The target was an anti-sigma factor antagonist from Paracoccaceae.

Target sequence: MEFDINASDGATIITVQAARIDAAVAIRFKDLMQEATDGLDGRIILDLTQVDFIDSSGLGAIVASMKQLQPGQKLELASLNTNVDKVFRLTRMDTVFPIHNDIRTAVSSHAG

Starting nanobody binder, numbered sequentially along the chain: EVQLVESGGGLVQAGGSLRLSCVASGITLKNNILAWYRQPPGNERDWVATIFGEFALYADSVKGRFTVSRDNAKNTLYLQMNSLEPEDTATYYCWDVTNEIWGQGTLVTVSS

A model of the two together, with the target as the first chain:
Amino acid sequence: MEFDINASDGATIITVQAARIDAAVAIRFKDLMQEATDGLDGRIILDLTQVDFIDSSGLGAIVASMKQLQPGQKLELASLNTNVDKVFRLTRMDTVFPIHNDIRTAVSSHAG
Amino acid sequence: EVQLVESGGGLVQAGGSLRLSCVASGITLKNNILAWYRQPPGNERDWVATIFGEFALYADSVKGRFTVSRDNAKNTLYLQMNSLEPEDTATYYCWDVTNEIWGQGTLVTVSS
């Protein structure tokens, strides 16, 4: 599992380069998130375009990564496919994270 | 055969407590995203709680009164319900979000 990191209009976009965020990669995911967000300020958008599956440990890793953020950092999600979006919507994780349809929409909502 | 079976429902006076159990067979709950829903008489199913990894989320109406937990050795999901109110009267369902499997439900009736 690796991250691709790009800046766009005052936001940092972290692309998860893996099909699964699960128990097998949960520790790696948290470590990569800590490294990628260290020293950043403002909006951090997690691009889940490539992710097809998230289990309990993977979801916990995303929440843990949010909770370790500093004041002034904000974690948002984007580009959830149908399967992952269903998990987030039906578990009410949509009350925890701002979730955007795609990166373009996420970046354009900078004021909010 | 894969199934979830709830138990522990019944009649209880307001202010009382109940502990619901949801036992899984044919699947392992360990890495699954799990939820409790409830269906009040004449209404649609409402979300109650979600558990995943080391985290739990609760609906505002039950926060501080209900606790969701999991015993992986017994393959069982629990809902501890304290300070019950008549508005908690419903059929309670466990739901394995990961596998999209519902239990049959257990009726909780809270009398004033």

All structures and binding effects described here, however plausible, were computed rather than measured.

The first variant carried F52Y/L57F in the binder's CDR2. F52 had rested against target S56, L59, G60, V63 and M93, and L57 against target M93 and V96. Predicted binding was reduced, and the starting sequence remained the working design. The complex could not be modelled reliably. Added bulk or polarity near target M93 may have been responsible, but the two substitutions could not be separated.

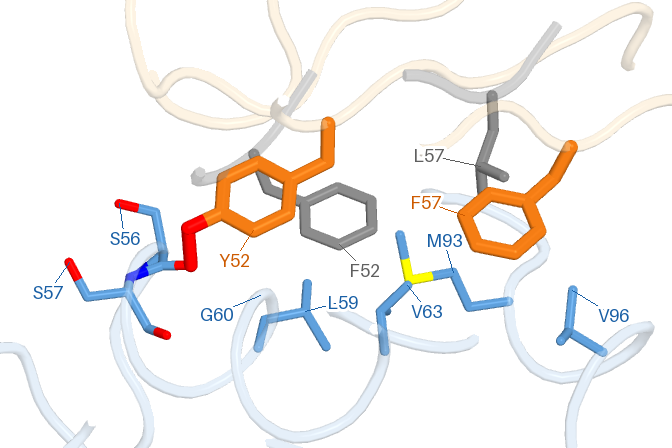
F52Y/L57F near target S56, L59, V63, M93 and V96, with old side chains in gray, new ones in orange and target residues in blue. Dashes in these pictures mark polar contacts in a single prediction; the discussion ignores those that don't recur across predictions.

L57M changed only the binder leucine lying against target M93 and V96. Predicted binding was essentially unchanged, and leucine was kept. Methionine touched the same residues, while binder V97 gained contact with target L90 and binder T50 lost its hydrogen bond to the target T91 backbone. A flexible hydrophobic side chain of similar size apparently served about as well as leucine.

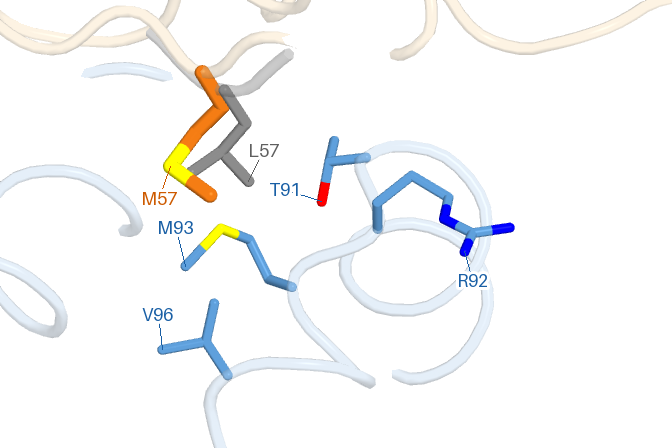
L57M beside target T91, R92, M93 and V96.

F52Y/F55Y added a hydroxyl to each of two CDR2 rings. F52 had touched target S56, L59, G60, V63 and M93, while F55 had covered target G60, V63, A64 and K67. The pair was predicted to be neutral and was not adopted. Both tyrosines preserved the contacts of the phenylalanines, suggesting that the rings mattered and the hydroxyls added little. This tolerance also made L57F the likelier liability in the first variant.

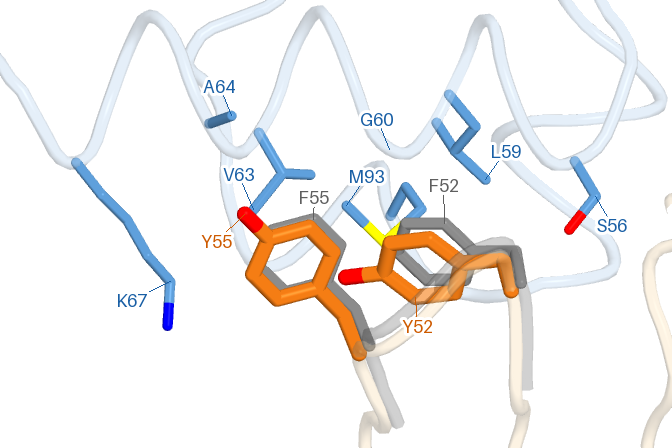
F52Y/F55Y with target S56, L59, G60, V63, A64, K67 and M93.

T50E replaced a CDR2 threonine that had touched target T91 and hydrogen-bonded to its backbone. Computed binding went up sharply, and this variant became the working design. Glutamate still lay against T91 but lacked the hydrogen bond. Binder V97 gained contact with target L90 and lost it with T91, binder Y37 lost its hydrogen bond to the target L90 backbone, and binder L57 left target V96. These changes did not explain the gain. The negative charge may have suited the surroundings of target R92, although no salt bridge was seen.

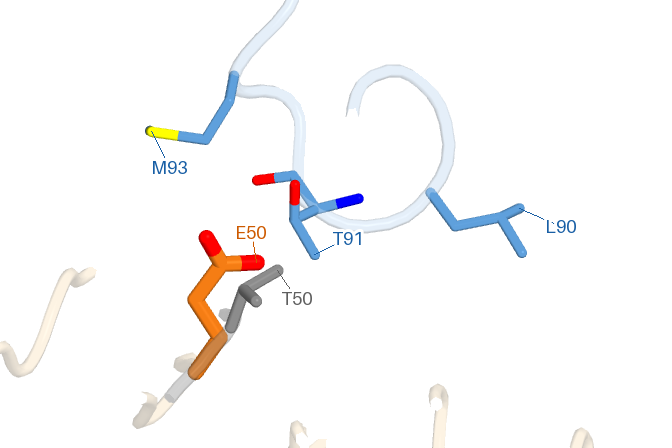
T50E beside target L90, T91 and M93.

In CDR1, I33T altered an isoleucine nestled among target D55, S56, L59 and T91. The predicted effect was strongly negative, so isoleucine stayed. No dependable binding arrangement emerged. Threonine retains the branching of isoleucine but is smaller and more polar, and it probably filled this site poorly.

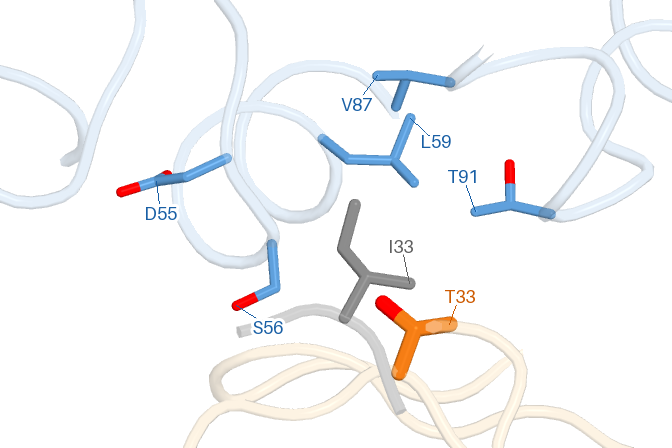
I33T among target D55, S56, L59, V87 and T91.

V97Q put an amide side chain in place of the CDR3 valine that touched target L90. The variant came out far behind in the prediction and was discarded. Its placement on the target was uncertain. A longer, polar side chain may have been hard to accommodate against the leucine, whose side chain offers no hydrogen-bonding partner.

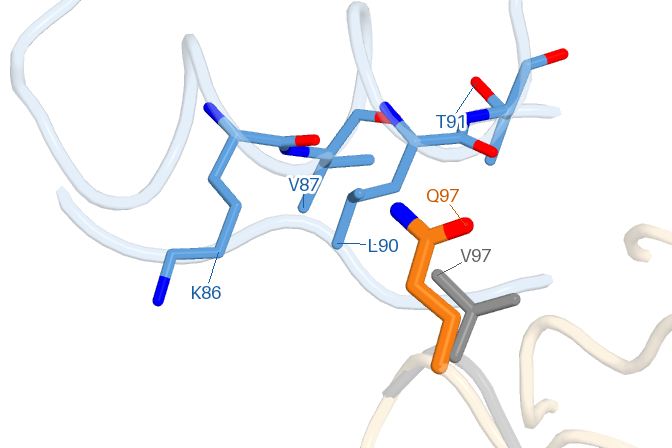
V97Q overlaid on the earlier design's pose, with target K86, V87, L90 and T91.

G53L introduced a side chain at a CDR2 glycine whose backbone hydrogen-bonded to target S56. It was predicted to be highly deleterious, and glycine was retained. The new contacts could not be assigned with confidence. Leucine plausibly blocked the close approach of the two backbones or disfavored a loop conformation open to glycine.

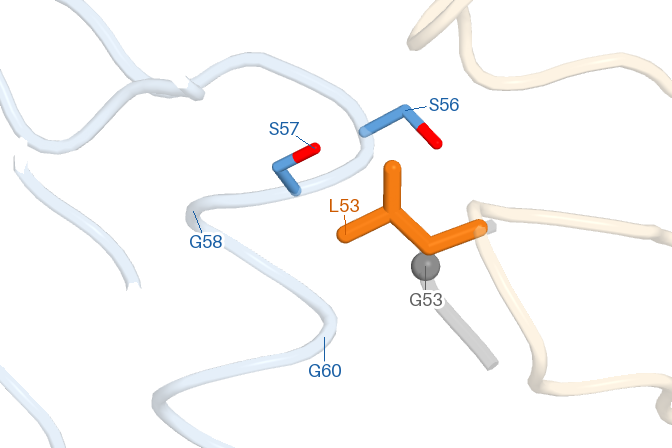
G53L superimposed on the earlier design's pose, with target S56, S57, G58 and G60.

N32S shortened a CDR1 residue that had only grazed target S56. Predicted binding was improved, and the substitution joined T50E in the working design. The serine formed a backbone hydrogen bond to S56. Since such a bond need not depend on serine, the benefit may instead have come from how a small polar side chain shaped the loop.

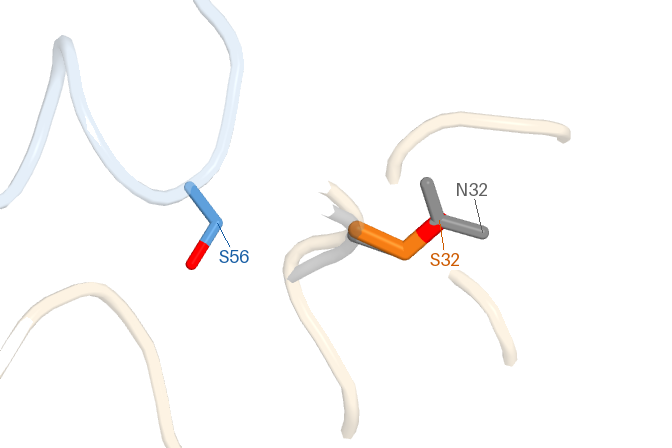
N32S next to target S56.

F52L exchanged the binder ring spanning target S56, L59, G60, V63 and M93 for an aliphatic side chain. Computed binding went down steeply, and the variant was set aside. Leucine touched target L59, T91 and M93 but no longer S56, G60 or V63. Binder N31 and S32 also lost their hydrogen bonds to target S56, and binder I33 lost contact with target L59. Given the earlier tolerance of tyrosine, the site seemed to need a broad aromatic face, which can lie close to a helix where a glycine leaves room.

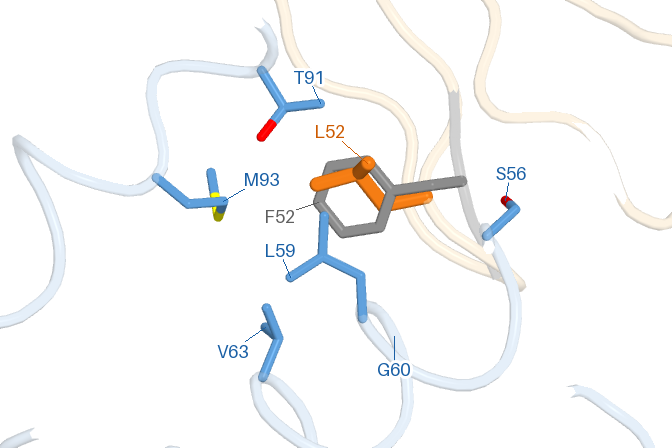
F52L with target S56, L59, G60, V63, T91 and M93.

I33Y placed an aromatic ring where the binder isoleucine met target D55, S56, L59 and T91. Predicted binding was greatly reduced, leaving the working design as it was. No well-defined complex was obtained. Tyrosine was probably too bulky, which together with the threonine result suggested a closely fitted site.

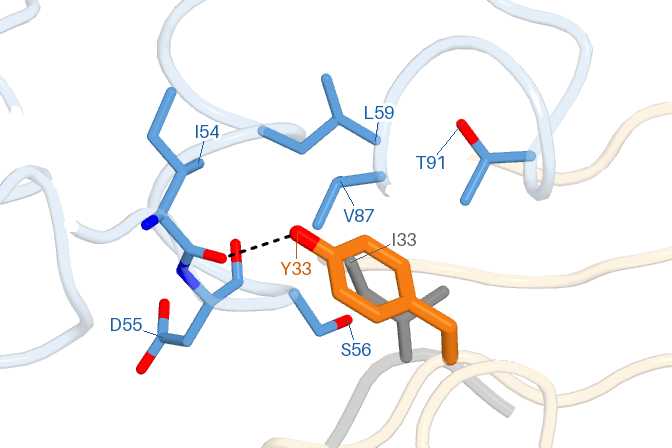
I33Y among target I54, D55, S56, L59, V87 and T91.

E50T/E100K replaced two binder glutamates: E50, which lay against target T91, and E100 in CDR3, which formed a salt bridge with target K86. The combination came out behind in the prediction, and both glutamates were kept. Threonine restored the hydrogen bond to the target T91 backbone, and several neighboring contacts returned to their starting pattern. Binder K100 had no salt bridge and only brushed target N83. Repulsion from K86 was a plausible cost, but it could not be distinguished from the effect of undoing T50E.

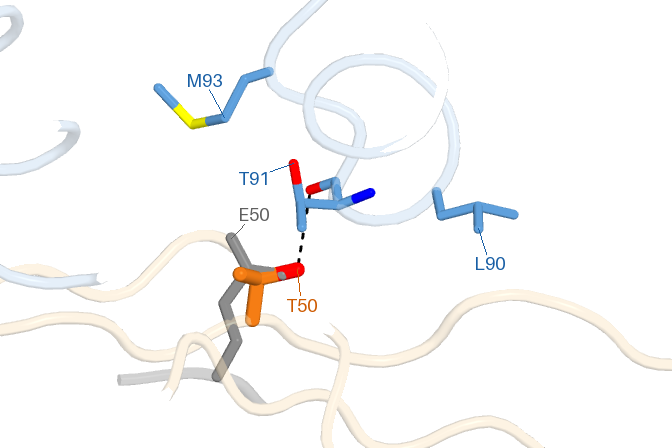
The E50T substitution with target L90, T91 and M93.

N31H changed a CDR1 residue whose backbone hydrogen-bonded to that of target S56. The predicted effect was positive, and histidine was carried forward. The same bond persisted and no new contact appeared, so the contacts left the improvement unexplained.

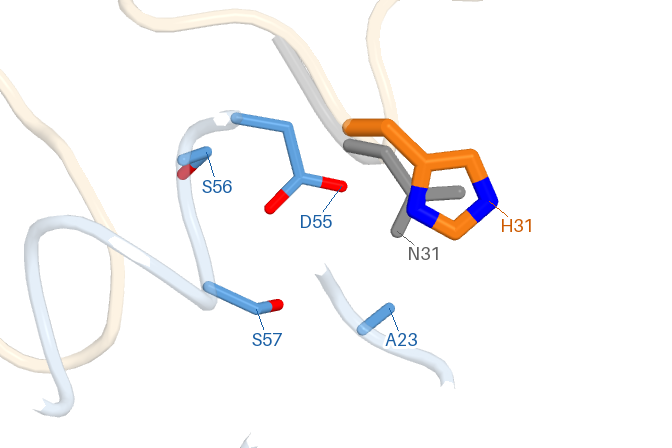
N31H near target A23, D55, S56 and S57.

H31Q/W95V replaced that histidine, with its backbone bond to target S56, together with a CDR3 tryptophan that leaned on target L90. This variant came out ahead in the prediction and became the working design. Glutamine kept the backbone bond, whereas V95 made no lasting contact with the target. Binder Y37 regained its hydrogen bond to the target L90 backbone, and binder V97 added contacts with target V87 and T91. Meanwhile, binder I33 and F52 lost contact with target T91 and M93, respectively. Removing the large ring may have let its neighbors settle closer, although this comparison alone could credit neither substitution.

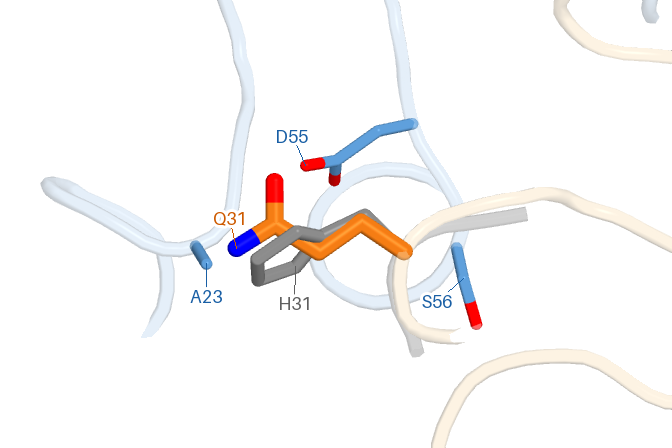
The H31Q substitution near target A23, D55 and S56.

S32G removed the side chain of the CDR1 serine, which by then made only marginal contact with target S56. Computed binding went down, and serine was retained. Glycine formed a backbone hydrogen bond to S56, so that bond alone was evidently not what made a residue favorable here. Glycine may have left the loop too flexible.

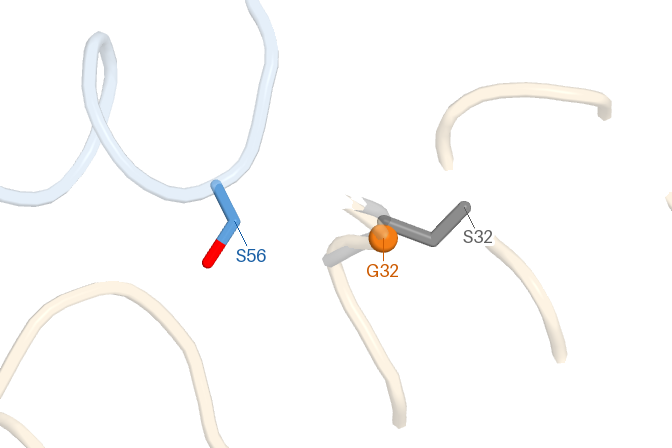
S32G next to target S56.

E50T, this time alone, reverted the binder glutamate resting on target T91. The reversion was predicted to be deleterious and was not kept. Threonine again hydrogen-bonded to the T91 backbone and binder F52 recovered contact with target M93, but the bond between the backbones of binder G53 and target S56 was lost. That bond had also vanished with E50T/E100K, so glutamate may have helped to position CDR2 as well as supplying charge.

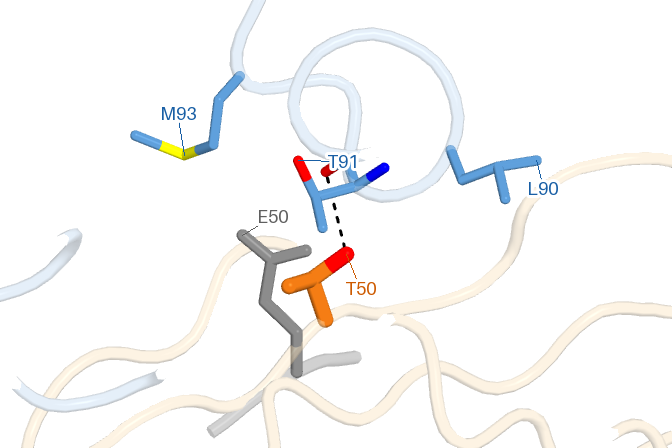
E50T beside target L90, T91 and M93.

V97N altered the CDR3 valine, which now sat against target V87, L90 and T91. The predicted effect was large and negative, and valine stayed. The binder could not be placed with any certainty. Asparagine is closer to valine in size than glutamine is, so the similar results pointed to polarity or the loss of valine's branched shape, more than length, as the likely problem.

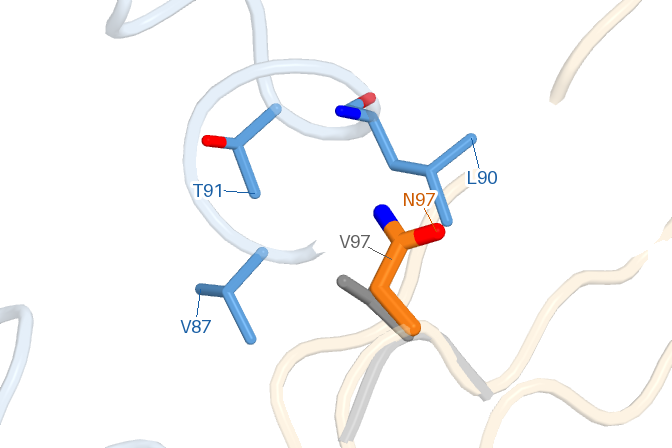
V97N laid onto the earlier design's pose, with target V87, L90 and T91.

E50H put an imidazole ring in place of the binder carboxylate beside target T91. Predicted binding was much reduced, and glutamate remained. Histidine touched T91 and hydrogen-bonded to the target L90 backbone, while binder S32 and F52 regained interactions with target S56 and M93, respectively. However, binder V97 lost target V87 and T91, and binder T98 lost target F53. The missing charge and disturbed CDR3 packing may have outweighed the added hydrogen bonds.

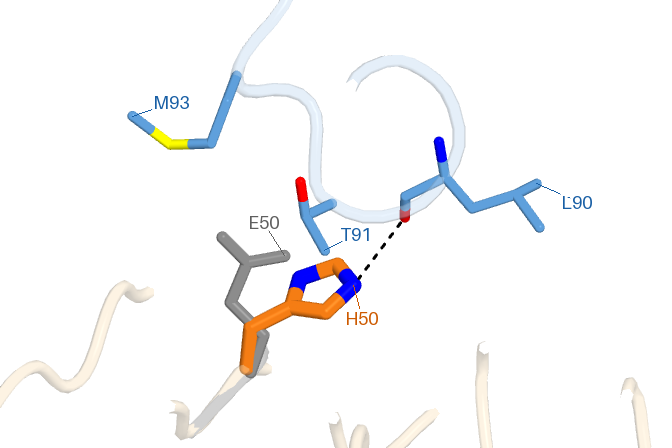
E50H with target L90, T91 and M93.

I33L moved the branch point of the CDR1 side chain that contacted target D55, S56 and L59. The variant fell far behind in the prediction and was dropped. Leucine touched the same residues, while binder F52 and L57 gained target M93 and binder E100 gained target L90. The contacts thus gave no clear reason for the loss. Taken with the threonine and tyrosine variants, the result suggested that isoleucine's exact shape mattered along with its hydrophobicity.

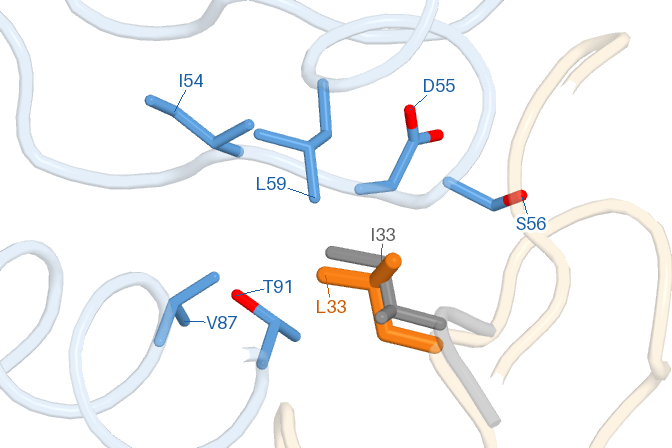
I33L among target I54, D55, S56, L59, V87 and T91.

Q31N restored the original CDR1 residue where the glutamine backbone hydrogen-bonded to that of target S56. The predicted effect was neutral, and glutamine was kept. Asparagine made the same bond, consistent with an interaction indifferent to the length of the amide side chain. This indirectly pointed to W95V as the source of the gain from H31Q/W95V.

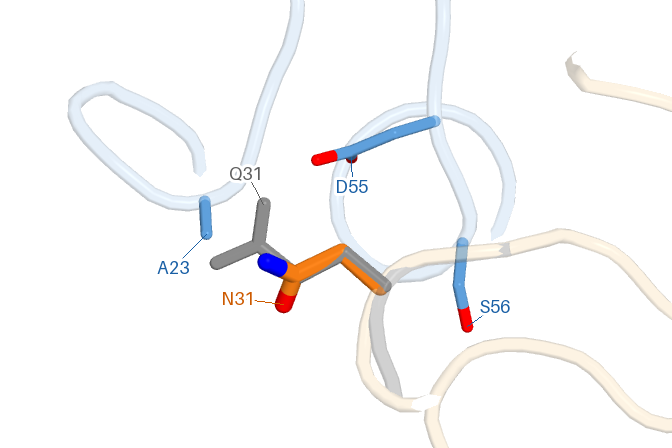
Q31N near target A23, D55 and S56.

The best design overall carried N31Q/N32S/T50E/W95V. Its predicted binding was greatly improved over that of the starting nanobody, and its interface was modelled with confidence.

Final sequence: EVQLVESGGGLVQAGGSLRLSCVASGITLKQSILAWYRQPPGNERDWVAEIFGEFALYADSVKGRFTVSRDNAKNTLYLQMNSLEPEDTATYYCVDVTNEIWGQGTLVTVSS

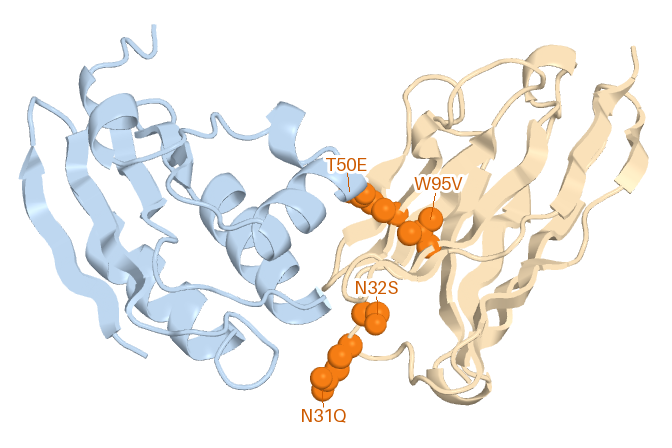
The whole final complex, with the target in pale blue, the binder in pale orange and the side chains that differ from the start as orange spheres.

Taken together, the predictions favored a binder that covered both the target helix from S56 to K67 and the target stretch from K86 to R92. Along the helix, they favored aromatic rings at binder positions 52 and 55, where phenylalanine and tyrosine fared alike when exchanged together. Around target S56, they favored binder isoleucine at 33, glycine at 53 and serine at 32. Binder position 31 bonded through its backbone and accepted asparagine, glutamine or histidine, with histidine ahead of asparagine where the two were compared.

Against the second stretch, the predictions favored binder glutamate at 50, a compact nonpolar valine at 97 and, probably, valine over tryptophan at 95. The best design also retained binder E100 paired with target K86, binder T98 against target F53 and D55, and framework residues Y37 and W47 against target L90 and R92, although none of these was tested alone. The substitutions to avoid, according to the predictions, were those that reshaped binder I33, removed the ring at 52, added bulk at 53, placed an amide at 97 or gave up glutamate at 50, even in exchange for a new hydrogen bond.